Q: A tyrosine sits beside a phenylalanine in a loop of the target, a DUF86 domain-containing protein from Ignavibacteriota. What does a 90-residue minibinder need in order to fit those rings and the helices nearby?

The target sequence is MKLDDRIRIQHIVDAAEEALSFVAGVEEKDFSQNRMIILSVIKDIEIIGEAASRISEETKLKYSDIPWKDIVGMRNRLIHSYFDVDIKLVWNTTRNNLPLLLKSLKKILSYSK

The binder starts as NEIERSFESLMKSLSGNPEIARLLREFQREYEEFMKVFNDPSSSEEELERYFSRLLDAFFDLFLEIRSSGLKKEKRMLFSLFEAIYDEAQ

Predicted structure:
């Protein structure tokens, strides 16, 4: 795996861990009332999508079990603007999807240098 | 105005933290640039979103540094300031 792609995967891991840290011990009702947490998670989701968009097609084909297209398009599915956010979908993406993505990417990083 | 006074208060409170004060000045500059775009009737929705994204980046750079430094009062001041900015931009 190219060094640049490894760095991009590490950025995704770091952003996913940060997003999960913002919701650690937080209930959905509290999340929905906390604009700072919501916007913090959205910025991490944007970092994840941007880093994923820069990963080479060679690497994406090698690890094709990862839904790269969904990850790249994730921000646009969750929000139309910073003032029009699908809060429930952001919550569910963070709580349900990011842990699985994180586990898969950490496994990839453990196989490469 | 209220937002400008909030920037001044936070700047005073952070005067002993030069790197954090630098991040606050960057956040203030991005606020000013965003407001120029926001108040310009010719600005596109895409341009507004781009400048708000820059403002939000500067906010989070500052927030993370304040949080990692344990500056609880300044964290609350920053949250109140950002809420005021967000409300003005709606």
């Amino acid at each position: 795996m190219k060094l640049d792609d490894r760095i991009r995967i590490q950025h995704i891991v770091d952003a996913a861990e940060e997003a999960l840290s913002f919701v650690a011990g937080v209930e959905e009702k509290d999340f929905s009332q906390n604009r700072m947490i919501i916007l913090s998670v959205i910025k991490d989701i944007e970092i994840i999508g941007e880093a994923a968009s820069r990963i080479s097609e060679e690497t994406k084909l090698k690890y094709s079990d990862i839904p790269w297209k969904d990850i790249v398009g994730m921000r646009n599915r969750l929000i139309h603007s910073y003032f029009d956010v699908d809060i429930k979908l952001v919550w569910n993406t963070t709580r349900n999807n990011l842990p699985l993505l994180l586990k898969s990417l950490k496994k990839i990083l453990s196989y490469s240098k | 105005n209220e937002i400008e006074r909030s920037f001044e208060s936070l700047m005073k409170s952070l005067s002993g933290n030069p790197e954090i004060a630098r991040l606050l000045r960057e956040f203030q500059r991005e606020y000013e640039e965003f407001m120029k775009v926001f108040n310009d009737p010719s600005s596109s929705e895409e341009e507004l979103e781009r400048y708000f994204s820059r403002l939000l980046d500067a906010f989070f750079d500052l927030f993370l540094e304040i949080r990692s430094s344990g500056l609880k009062k300044e964290k609350r001041m920053l949250f109140s300031l950002f809420e005021a900015i967000y409300d003005e931009a709606q």

A: Every structure and outcome here is a model's prediction, with no experiment behind it. The starting binder meets the target with helices 3 and 4. Each variant edits the reference, meaning the best binder so far, and is compared with it.

Q: Does F to P at position 52 improve or worsen binding?

A: It worsens predicted binding. Binder F52 rests against target Y82 and F83, and with proline no reliable pose emerges. Proline removes the ring and probably distorts helix 3 as well.

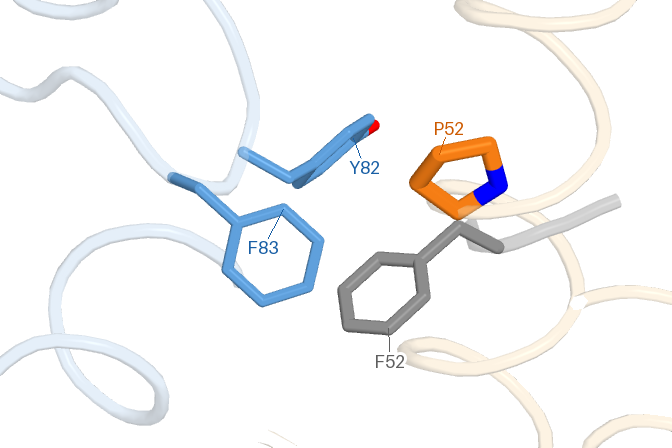
F to P at position 52 near target Y82 and F83, with the old side chain gray, the new one orange and target residues blue. The close-ups each come from a single predicted structure, whose polar contacts are dashed; a bond that most other predictions lack is treated as absent in the text.

Q: Would you expect S to W at position 53, R to F at 67 and A to Y at 89 to destabilise the complex?

A: Yes, it is likely destabilised. Binder S53 hydrogen-bonds to target K43 and Y82, A89 touches target F83, and R67 has no steady partner. Three added aromatics may crowd the interface, but the variant's placement is too uncertain to tell.

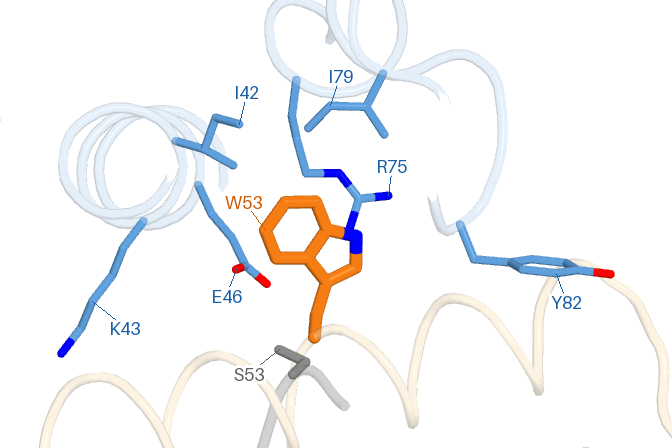
S to W at position 53, near target K43, E46 and Y82.

Q: Do L to M at position 64, R to Q at 67 and E to I at 83 make a better binder?

A: No, a worse one is predicted, with no settled pose. Of the original residues, only E83 on helix 4 has a steady partner, target R35. Isoleucine cannot keep that salt bridge, which may contribute.

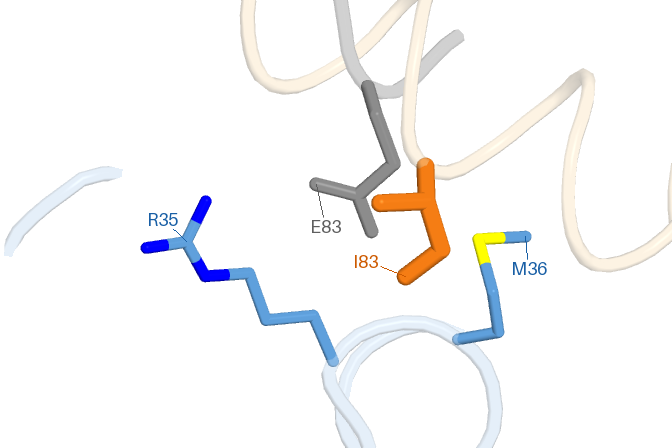
E to I at position 83, near target R35 and M36.

Q: Do F to Y at position 63, L to R at 64 and Y to W at 86 weaken binding?

A: No, they strengthen predicted binding, and all three enter the reference. Two idle helix 3 positions engage: Y63 meets target F22, and R64 forms salt bridges with target E18 and D44. W86 keeps target R35 and F83 and adds L39, but loses tyrosine's hydrogen bond to the target Y82 backbone.

Elsewhere, binder R67 pairs with target E18, while binder E83 lets go of target R35. Positive charge plausibly suits the target's acidic patch, though no edit is isolated.

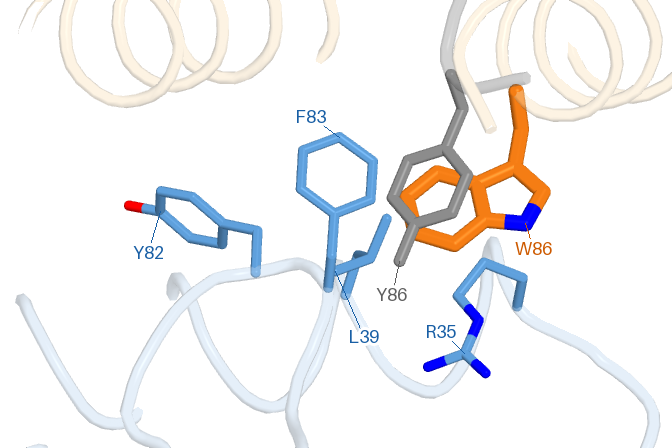
Y to W at position 86, near target R35, L39, Y82 and F83.

Q: Is the variant with S to H at position 53, R to Q at 64 and A to K at 89 a stronger binder than the reference?

A: No, it is modelled as far weaker and cannot be placed reliably. Neutral glutamine cannot keep R64's salt bridges, and histidine may upset S53's hydrogen bonds. Binder A89 only grazes target F83 to begin with.

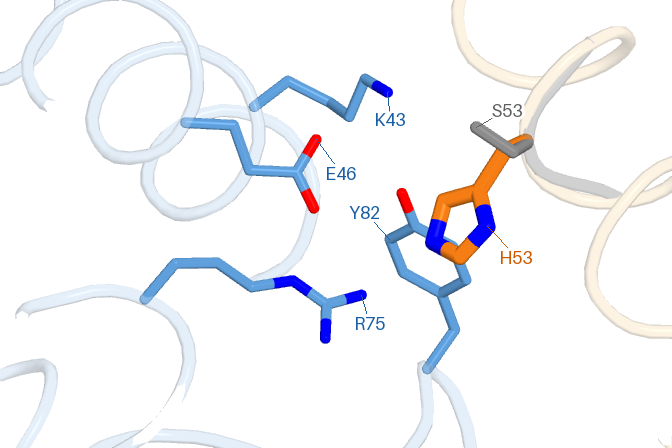
S to H at position 53, laid onto the reference pose near target K43, E46 and Y82.

Q: Do S to M at position 53, L to T at 56 and W to F at 86 hurt binding?

A: Yes, predicted binding suffers badly, and the pose is uncertain. Binder L56 lies against target L39, K43 and Y82, and W86 also covers L39. Smaller replacements may leave that surface poorly filled, while methionine lacks S53's hydroxyl.

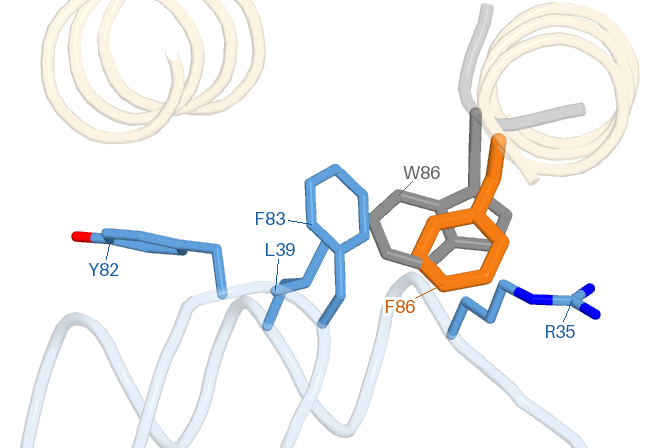
W to F at position 86, near target R35, L39 and F83.

Q: Do F to R at position 52, L to I at 56 and E to M at 83 improve or worsen binding?

A: They worsen it greatly in the prediction, leaving no dependable pose. Binder F52 sits among target L39, Y82 and F83, a hydrophobic cluster that probably disfavors a charge. Isoleucine reshapes the neighbouring contact, whereas binder E83 hardly reaches target M36.

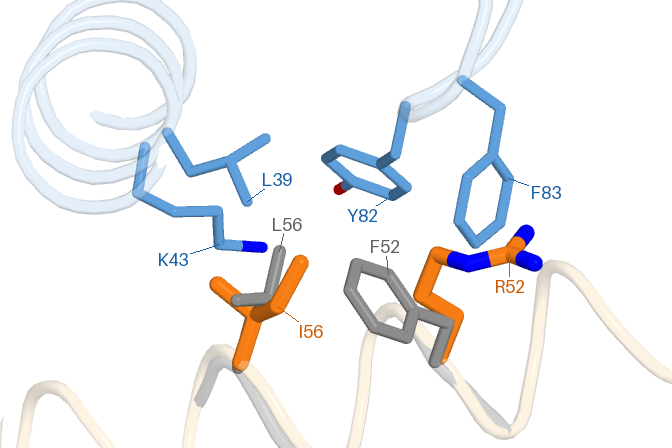
L to I at position 56 and F to R at 52, near target L39, K43, Y82 and F83.

Q: Would E to S at position 49 destabilise the complex?

A: Yes, it is likely destabilised. Binder E49, on helix 3, touches target S81 and hydrogen-bonds to the target Y82 backbone. Serine is probably too short to reach that loop, though no trustworthy pose confirms this.

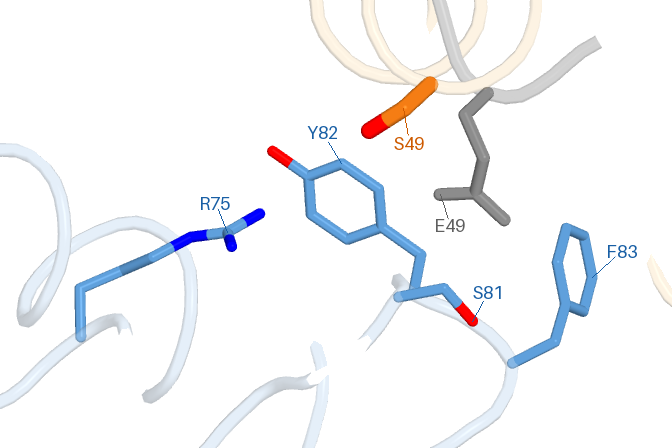
E to S at position 49, near target R75, S81 and Y82.

Q: Does F to M at position 82 make a better binder?

A: No, it is predicted to be about the same, so the reference stands. Binder F82, on helix 4, contacts target M36 and L39; methionine keeps only M36. Binder S53 and L56 also lose target K43, apparently at little net cost.

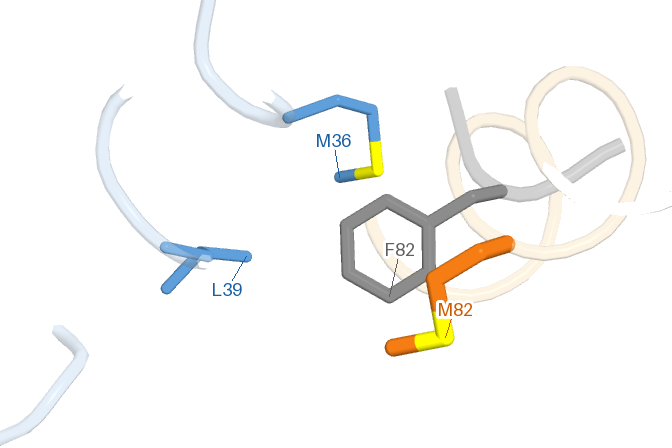
F to M at position 82, near target M36 and L39.

Q: Do F to M at position 52, S to R at 53 and E to N at 83 weaken binding?

A: Yes, computed binding is far weaker. The edits remove F52's ring and S53's hydroxyl, both partners of target Y82, along with the marginal E83. Without a clear pose, the blame cannot be divided.

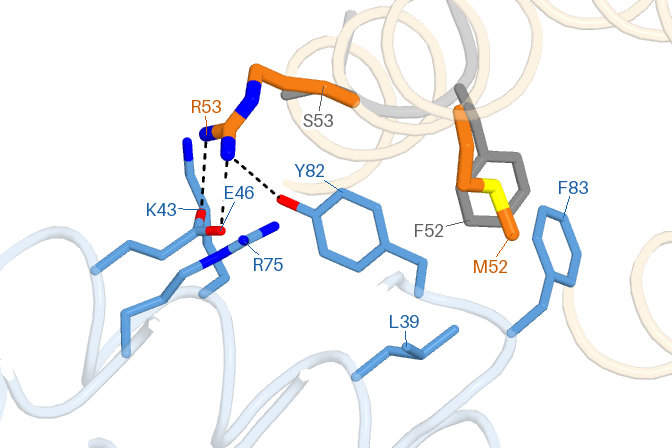
S to R at position 53 and F to M at 52, near target K43, E46, Y82 and F83.

Q: Is the variant with S to K at position 53, F to Y at 79 and E to K at 83 stronger than the reference?

A: No, it is predicted to be far weaker, with its placement unresolved. The lysines could be repelled by target K43 and R35, and tyrosine adds a polar group where binder F79 meets hydrophobic target M36.

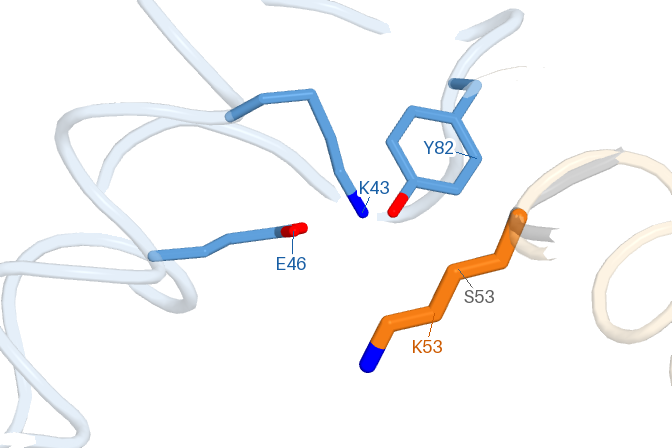
S to K at position 53, laid onto the reference pose near target K43, E46 and Y82.

Q: Does F to A at position 79 hurt binding?

A: No, it helps predicted binding greatly, and this becomes the reference. Alanine on helix 4 still touches target M36. Binder Y63 now reaches target M36 and S40, and binder R67 hydrogen-bonds to target S21. S53's hydrogen bonds and R64's bridge to target D44 disappear. Removing the bulky ring may let the helices settle better around M36.

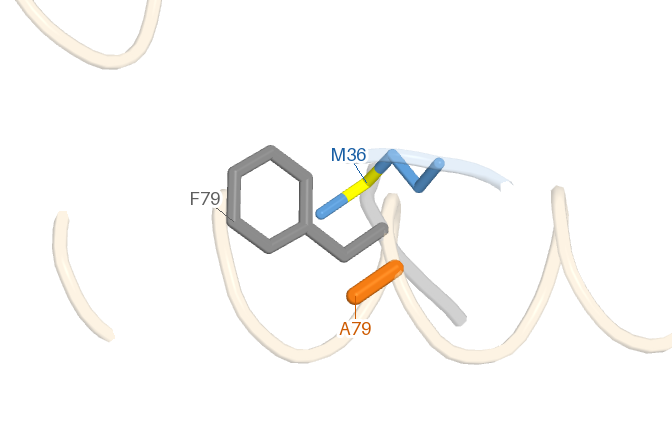
F to A at position 79, near target M36.

Q: Do F to L at position 59, R to H at 67 and F to M at 82 improve or worsen binding?

A: They improve it in the model, and all three are carried forward. L59 keeps target M36, while M82 keeps target R35 and M36 but drops L39. H67 retains arginine's contacts with target S21 and F22 and adds a hydrogen bond to the S21 backbone.

Binder F60 gains target D44 and I47, and binder K75 gains target M36, although some contacts go, including E49's hydrogen bond. Slimmer side chains may seat better, but the credit belongs to the set.

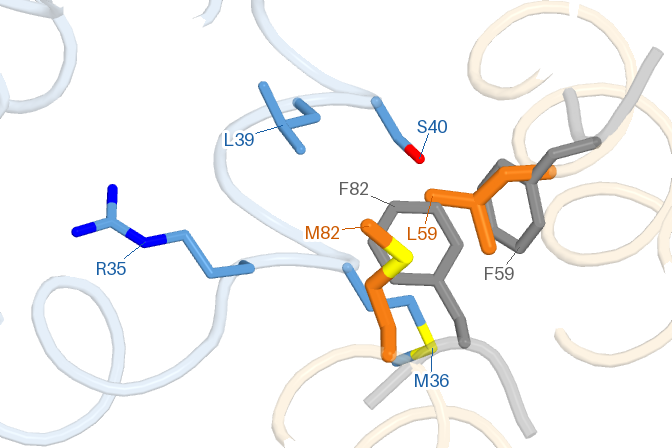
F to M at position 82 and F to L at 59, near target R35, M36 and L39.

Q: Would you expect S to K at position 68 to destabilise the complex?

A: No, stability likely stays the same, and the edit is not kept. Neither side chain at this helix 3 position touches the target steadily.

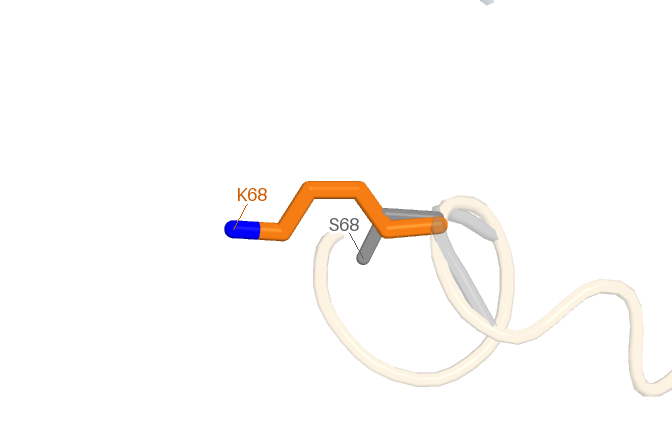
S to K at position 68, with no target residue close enough to draw.

Q: Do F to I at position 34, R to Y at 64 and H to I at 67 make a better binder?

A: No, a far worse one is predicted, with no convincing pose. Binder F34, on helix 2, leans on target F83. Tyrosine cannot replace R64's salt bridge with target E18, nor isoleucine H67's hydrogen bonds to target S21, so both ends of the interface may suffer.

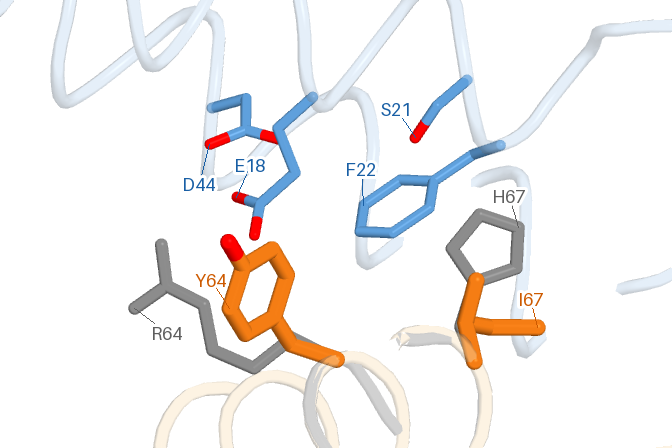
H to I at position 67 and R to Y at 64, laid onto the reference pose near target E18, S21 and F22.

Q: Do D to S at position 57, F to L at 60 and R to V at 64 weaken binding?

A: Yes, modelled binding falls sharply. Binder D57's salt bridge to target K43 goes, as does R64's to target E18, and L60 misses target E18 and I47, which phenylalanine reaches. Lost charge pairing and coverage seem to outweigh a regained bridge between binder E83 and target R35.

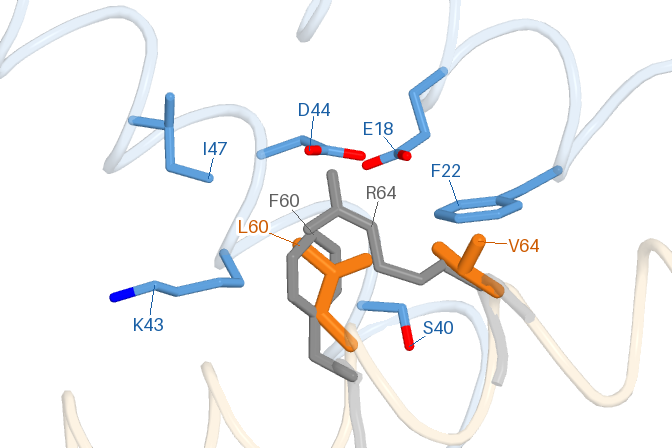
F to L at position 60 and R to V at 64, near target E18, F22, D44 and I47.

Q: Is the variant with W to Y at position 86 stronger than the reference?

A: No, it is predicted to be equivalent, so tryptophan stays. Tyrosine keeps target R35 and F83, adds L39 and hydrogen-bonds to the target Y82 backbone. The contacts don't explain why this brings no gain.

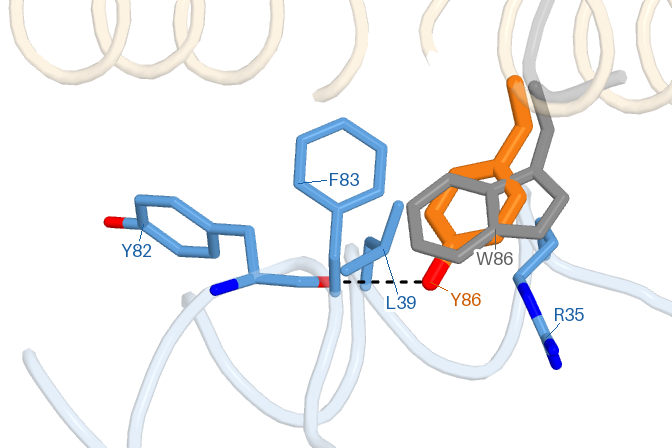
W to Y at position 86, near target R35, L39, Y82 and F83.

Q: Do E to R at position 49, F to W at 60 and W to R at 86 hurt binding?

A: Yes, predicted binding drops steeply, and the pose is unclear. Binder E49 now only brushes the target loop, but tryptophan may overfill F60's space, and arginine at 86 would face positively charged target R35.

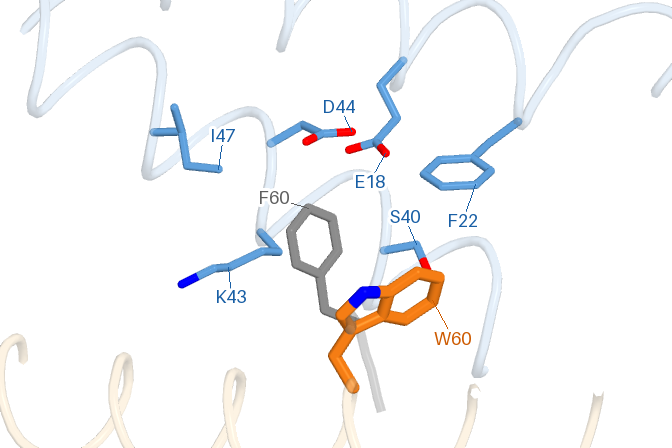
F to W at position 60, near target F22, S40, K43 and I47.

Q: Do R to A at position 50, S to R at 53 and F to Y at 60 improve or worsen binding?

A: Neither; the prediction looks neutral, and the reference stands. Position 50 has no steady partner either way. Y60 keeps phenylalanine's contacts and hydrogen-bonds to target E18 and D44. R53 bonds with target E46 and Y82 but lies near target K43 and R75, whose like charges may offset the gains.

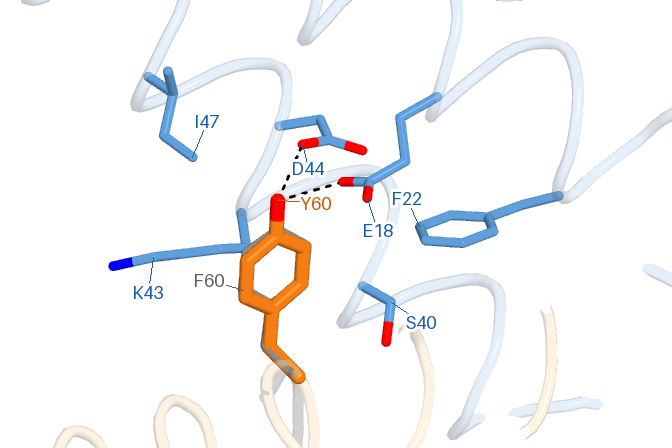
F to Y at position 60, near target E18, F22 and D44.

Q: Which design comes out best overall?

A: The one carrying L59, Y63, R64, H67, A79, M82 and W86. It is predicted to bind far better than the start, with a confidently modelled interface.

Its sequence is NEIERSFESLMKSLSGNPEIARLLREFQREYEEFMKVFNDPSSSEEELERYFSRLLDALFDLYREIHSSGLKKEKRMLASLMEAIWDEAQ

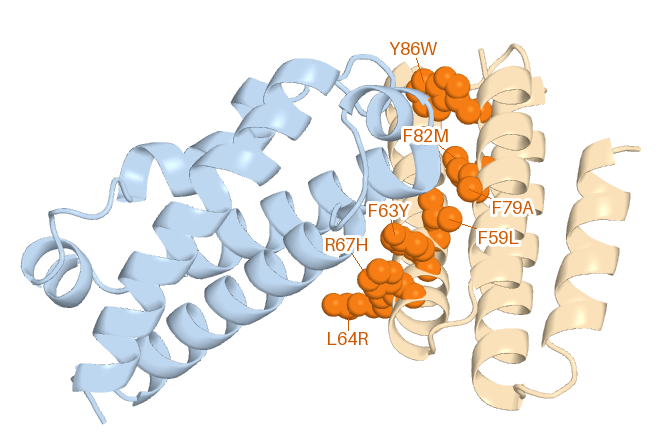
The final complex, with the target pale blue, the binder pale orange and side chains that differ from the start as orange spheres.

Q: So what does this target want from a binder?

A: The predictions favor modest hydrophobic side chains around target M36, most clearly alanine at binder position 79, accompanied by L59 and M82. Toward the target's Y82 and F83 loop, they favor binder F52, L56 and either tryptophan or tyrosine at 86. Along the target's helices, they favor phenylalanine or perhaps tyrosine at 60, tyrosine at 63, and matched polar partners: binder D57 for target K43, R64 for target E18, and H67 for target S21.

They disfavor proline at 52, a bulky ring at 79, and serine at 49 where glutamate bonds to the loop. Arginine at 52 or 86 and the loss of R64's charge also look risky, though that evidence, like much of the rest, comes from combined edits.